# Fitting a minibinder to a bacterial YtfJ family protein

The binder covered a patch of a bacterial YtfJ family protein made of a tryptophan-bearing loop, the helix that follows it, and a polar segment alongside. That helix presented a phenylalanine among small side chains, with charged residues toward its far end.

Target sequence: MKHLVLTLALLPTLALAHNIKESAQVPLVNISDKGELVLKEKEISYQPWQSKVLAGKVFLIQHIAGRSSAKELNAPMIEAIKAAKLPHDKYQTVTIINSNDAIWGTSGFVKSSAEDSKKEFPWSAMVLDAKGMARNAWDLAPESSAIILLDKEGKVLFAKDGQLDANNIATVMGLIKSHL

Starting minibinder, 70 residues: QDNKPPSDELWRLVLEYMAQFQRMFEQNASAEAVLAVLEEMQREYRARGGAEKYLRILVEVVLEEIRRRQ

Binder helices 1 and 3 formed most of the starting interface. Binder P6, W11, V14, Y54 and L58 surrounded target F109, while binder M18, F21, Q22, F25, V61 and E65 gathered around target W104. Salt bridges joined binder R12 to target E72 and binder K53 to target D116.

All structures and binding outcomes here were computational predictions, and none was measured. Each candidate was compared with its parent, the best design up to that point.

## 1. Y54->F

The edit Y54->F, in binder helix 3, gave a poorer predicted binder than the parent. Phenylalanine still lay against target F109, S112 and S113, but without the hydroxyl it could not hydrogen bond to target D116. Since the ring contacts survived, that missing bond was the likely cost.

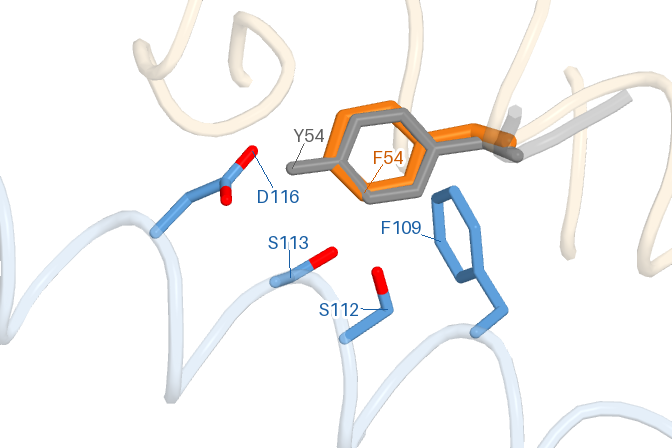
Binder edit Y54->F, with the old side chain in gray, the new one in orange, and target F109, S112, S113 and D116 in blue. Each close-up shows one of several predicted models, with close polar atoms joined by dashes; a bond that most other predictions lack is treated as absent in the text.

## 2. V61->P

With V61->P, further along helix 3, the candidate scored below the parent. Valine had touched target W104 and G105, whereas proline reached only G105. Binder V62 picked up W104, but binder P5, P6 and W11 lost target E120, S113 and V110, respectively. Proline lacks the amide hydrogen that a helix uses, so local distortion may have added to the loss of packing.

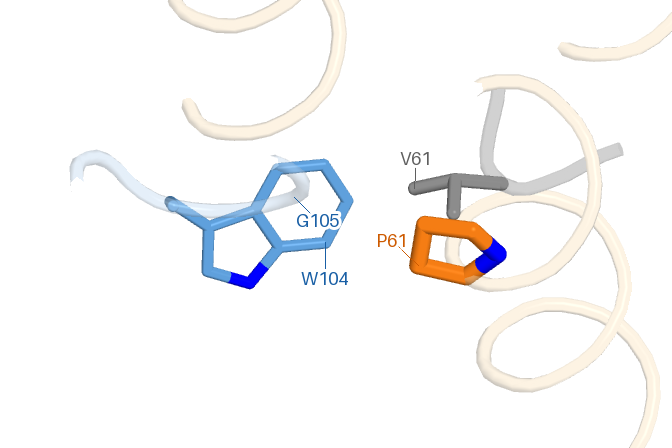
Binder edit V61->P beside target W104 and G105.

## 3. F21->L

F21->L, in helix 1, left the score about level, and the parent was retained. The phenylalanine had rested against target W104, which leucine only grazed, and binder W11 gained a contact with target R67. The ring at position 21 seemed dispensable, perhaps because other binder side chains still surrounded W104.

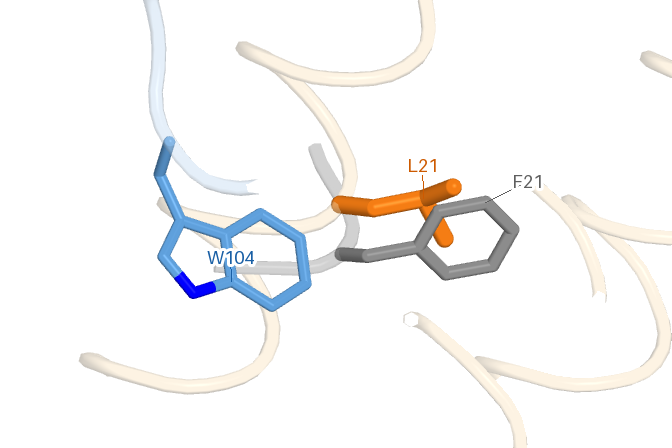
Binder edit F21->L next to target W104.

## 4. K4->R

The candidate carrying K4->R, in the N-terminal loop, was about as likely to bind as the parent, by the model. Lysine and arginine both made only glancing contact with target D116 and E120. The exchange preserved the positive charge without establishing a firm interaction, and it was not kept.

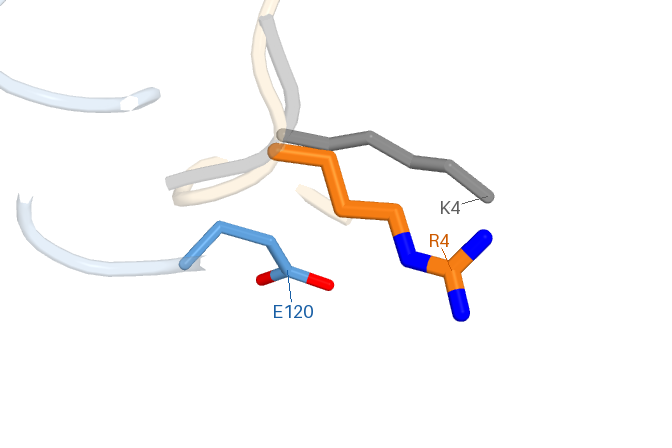
Binder edit K4->R near target E120.

## 5. Y54->A

Y54->A was far inferior to the parent by the score. Alanine still touched target F109 but gave up S112, S113 and the hydrogen bond to D116. The binder's loop also loosened, with P6 leaving target F109 and S113 and P5 leaving target E120. The penalty exceeded that for phenylalanine, suggesting that the tyrosine's bulk mattered as well as its hydroxyl.

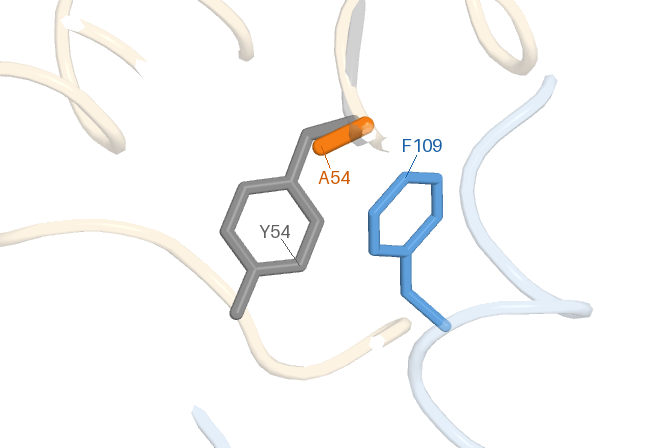
Binder edit Y54->A at target F109, with the old binder laid onto the new pose.

## 6. R12->K/I57->A/V61->R

Together, R12->K/I57->A/V61->R produced a much poorer predicted binder. In helix 1, lysine failed to maintain the arginine's salt bridge to target E72. In helix 3, alanine lost the isoleucine's contact with target G108, while arginine at 61 still met target W104 and G105.

A glycine leaves room on a helix surface that a partner's side chain can fill, so shortening binder I57 may have opened a gap. Placing a charge at 61 may also have been costly, but the effects could not be separated.

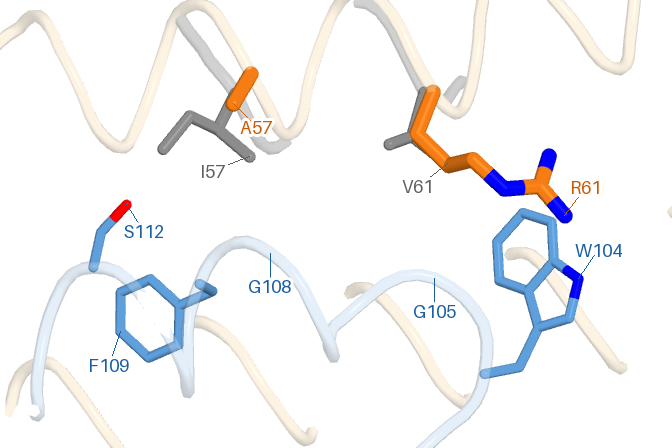
Binder edits I57->A/V61->R with target W104, G105, G108, F109 and S112.

## 7. V14->A

V14->A, in helix 1, scored above the starting design and became the new parent. Alanine kept the contact with target F109. One turn away, binder W11 gained contacts with target G66 and R67 and a hydrogen bond to target S113, while binder P5 lost target E120 and binder L15 lost target S68.

The smaller side chain plausibly let the tryptophan settle differently beside F109. Alanine also suits a helix better than the beta-branched valine does, which may have contributed.

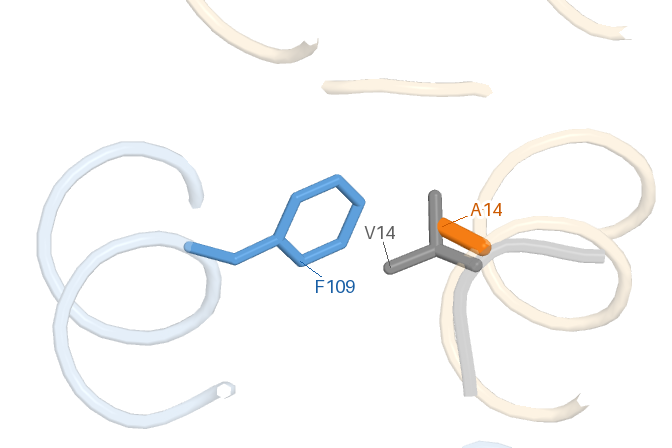
Binder edit V14->A facing target F109.

## 8. A14->M/L15->A/M18->G

The helix 1 edits A14->M/L15->A/M18->G made the candidate far less likely to bind, by the model. Methionine at 14 still touched target F109. Leucine at 15 had spanned target R67, I103, T106 and F109, of which alanine retained only I103. Binder M18 had covered target W104, G105 and T106, whereas glycine scarcely reached I103 and W104.

Uncovering this stretch of the target was a reasonable explanation, although glycine's flexibility or renewed bulk at 14 could have shared the blame.

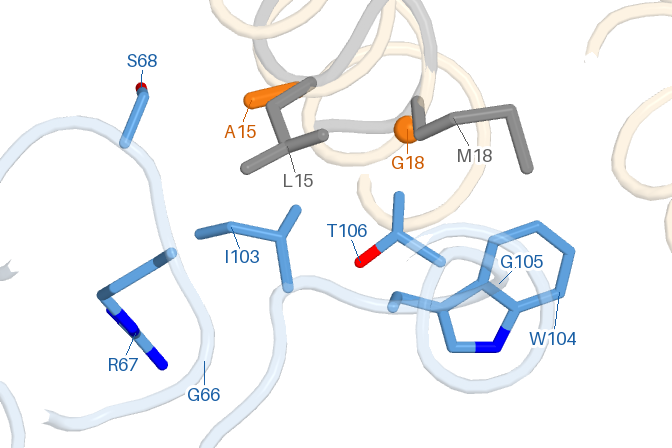
Binder edits L15->A/M18->G among target G66, R67, S68, I103, W104, G105 and T106.

## 9. N3->G

N3->G made no appreciable difference to the score and was not carried forward. In the parent, this loop asparagine only brushed target D116 and K119, and glycine was just as loosely associated with target D116 and E120. There was apparently little interaction here to lose.

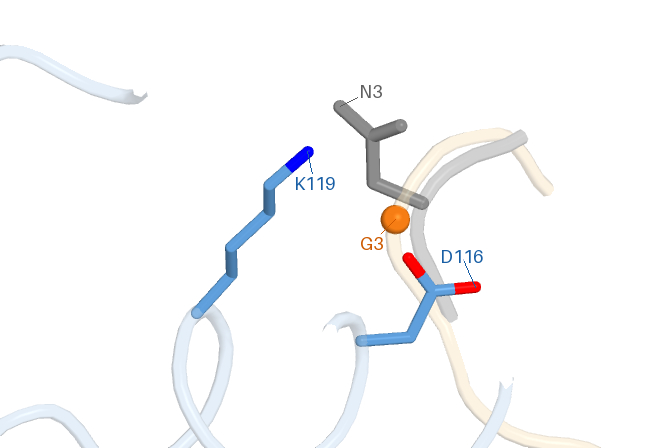
Binder edit N3->G near target D116 and K119.

## 10. Y54->S/I57->Y/V61->Y

With Y54->S/I57->Y/V61->Y along helix 3, the candidate was inferior by the score. Serine kept target F109 but lost the tyrosine's packing against S112 and S113, along with the parent's hydrogen bonds to their backbone and to target D116. Binder Y57 reached target G108 and S112, and binder Y61 stayed on target W104 and G105. Binder W11 lost target R67 and its bond to S113.

The drop was milder than for Y54->A, though from a different parent. The new tyrosines may have partly replaced the missing bulk without restoring the hydrogen bonds.

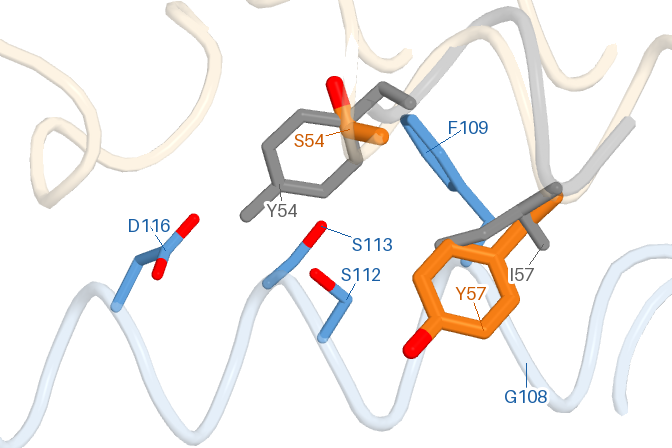
Binder edits Y54->S/I57->Y against target G108, F109, S112, S113 and D116.

## 11. Y54->M

Y54->M also scored below the parent. Methionine was long enough to contact target F109, S112 and S113, but it made none of the tyrosine's hydrogen bonds. Binder W11 meanwhile lost target G66 and R67 and its bond to S113. As with phenylalanine, a nonpolar side chain appeared to do only part of the tyrosine's job.

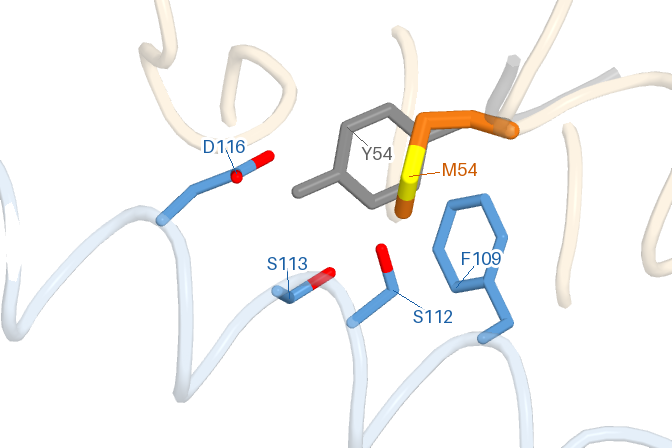
Binder edit Y54->M with target F109, S112, S113 and D116.

## 12. P6->I

The loop edit P6->I yielded a poorer predicted binder. Proline had touched target F109 and S113, and isoleucine held only F109. Neighboring binder P5 moved from target D116 and S117 to E120, and binder W11 lost its hydrogen bond to target S113. Proline's restricted backbone probably helped position this loop along the target helix.

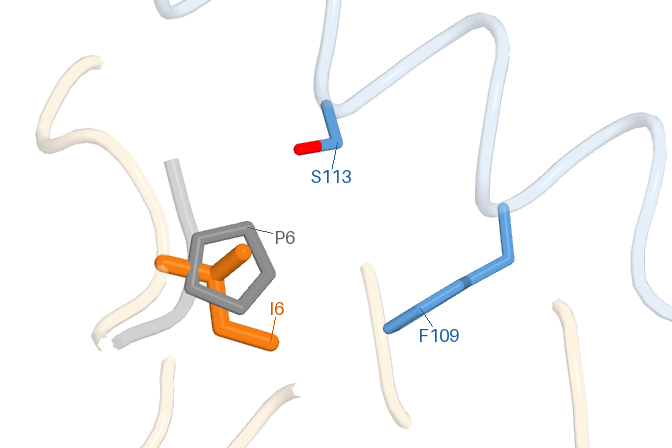
Binder edit P6->I beside target F109 and S113.

## 13. D8->P/L10->I/L15->D

D8->P/L10->I/L15->D, all in helix 1, was superior by the score, and these edits joined A14 in the new parent. Binder D8 had formed a salt bridge with target K71 while sitting close to the like-charged target E72. Proline removed both interactions, and it lay at the start of the helix, where its ring is usually tolerated. Position 10 made only marginal contact with target F109 before and after.

Aspartate at 15 kept target R67 and I103 and traded T106 and F109 for hydrogen bonds to the backbone and side chain of target S68. Elsewhere, binder I57 gained target F109 and binder W11 lost target S113. The new polar bonds and the relief of repulsion were both plausible benefits, but no edit was tested alone.

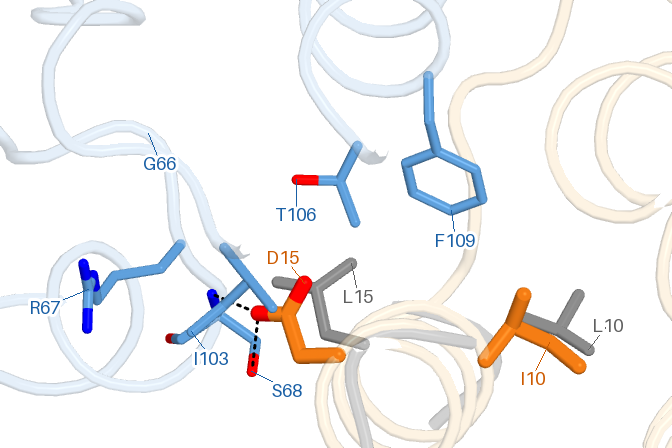
Binder edits L10->I/L15->D with target G66, R67, S68, I103, T106 and F109.

## 14. R12->D

The charge reversal R12->D scored on a par with the parent, which stayed in place. Arginine's packing and salt bridge with target E72 disappeared. The new aspartate hydrogen bonded to target S68, while binder D15 lost its bond to that side chain and binder P8 gained contact with E72. Either the salt bridge was worth little, as is common for exposed ones, or the new contacts offset its loss.

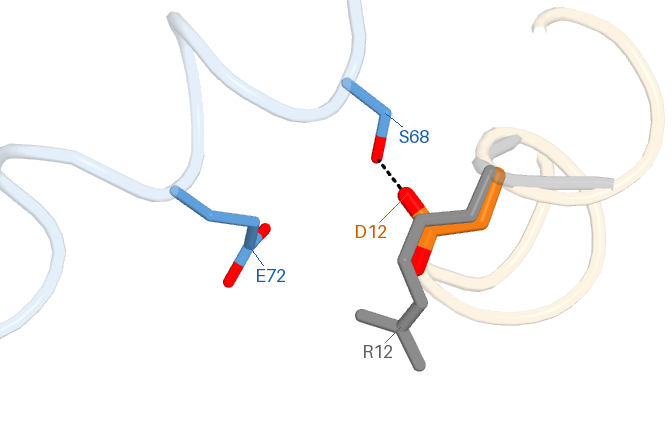
Binder edit R12->D near target S68 and E72.

## 15. F25->M/Y54->F/E65->P

The combination F25->M/Y54->F/E65->P was much less likely to bind, by the model. The binder could not be placed reliably on the target, so there were no new contacts to interpret. In the parent, F25 in helix 1 and E65 in helix 3 both touched target W104. Y54->F had already been unfavorable alone, and a proline within helix 3 or the loss of the ring at 25 might have compounded it.

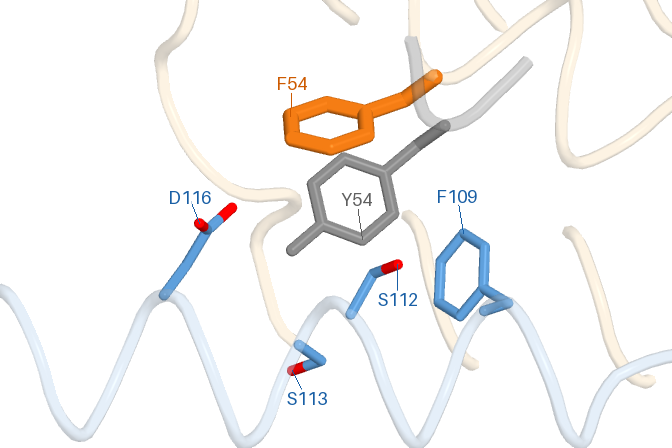
Binder edit Y54->F with target F109, S112, S113 and D116, the variant laid onto the earlier design's pose.

## 16. R12->Y

R12->Y gave neither a better nor a poorer predicted binder and was not adopted. Tyrosine lost the interaction with target E72 and only skimmed target S68. Again binder P8 gained E72 and binder D15 lost its bond to the S68 side chain. Since both aspartate and tyrosine were tolerated, the lost salt bridge was unlikely to explain candidate 6 on its own.

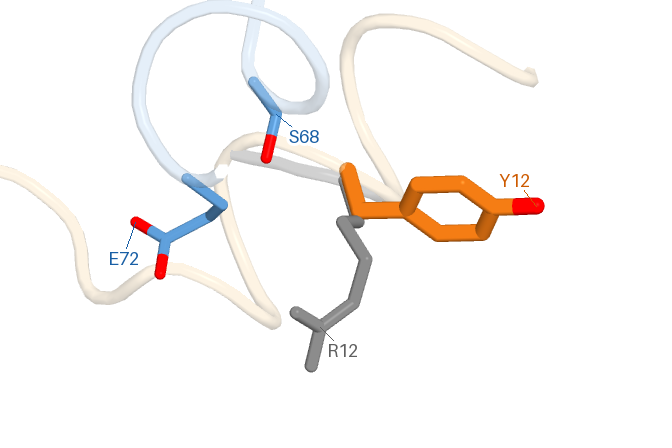
Binder edit R12->Y near target S68 and E72.

## The final design and what the target wants

The best design was candidate 13, which carried D8->P/L10->I/V14->A/L15->D relative to the start. It scored far above the starting design, and its interface was predicted with confidence.

Final sequence: QDNKPPSPEIWRLADEYMAQFQRMFEQNASAEAVLAVLEEMQREYRARGGAEKYLRILVEVVLEEIRRRQ

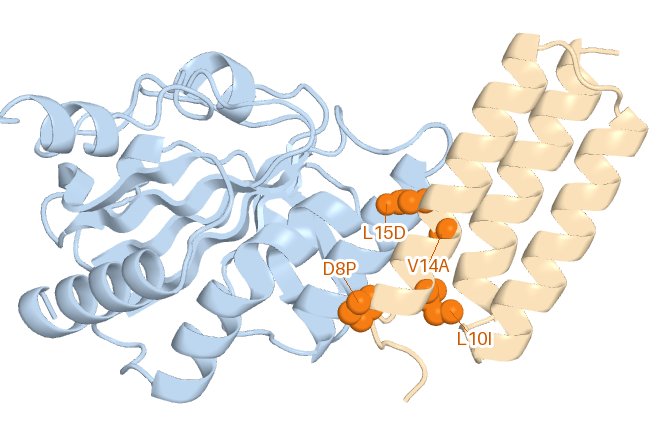
The whole final complex, with the target in pale blue, the binder in pale orange and the side chains that differ from the start as orange spheres.

The predictions favored a binder that enclosed target F109 and made hydrogen bonds around it. The clearest preference was for tyrosine at binder position 54, with its ring on the target helix and its hydroxyl reaching target D116. Proline was preferred to isoleucine at binder position 6, and a small alanine to valine at 14. Binder W11, I57 and L58 completed the enclosure, although W11 and L58 were never varied.

Over target W104 and G105, the favored designs kept nonpolar side chains at binder M18 and V61. Beside target S68, an aspartate at binder 15 was favored in combination with P8 and I10. Binder positions 3, 4, 12 and 21 tolerated the single edits tried there without gaining from them.

The predictions argued against replacing binder Y54 and against putting proline within helix 3. Less certainly, because the edits came in groups, they also disfavored cutting binder positions 15, 18 and 57 down to alanine or glycine.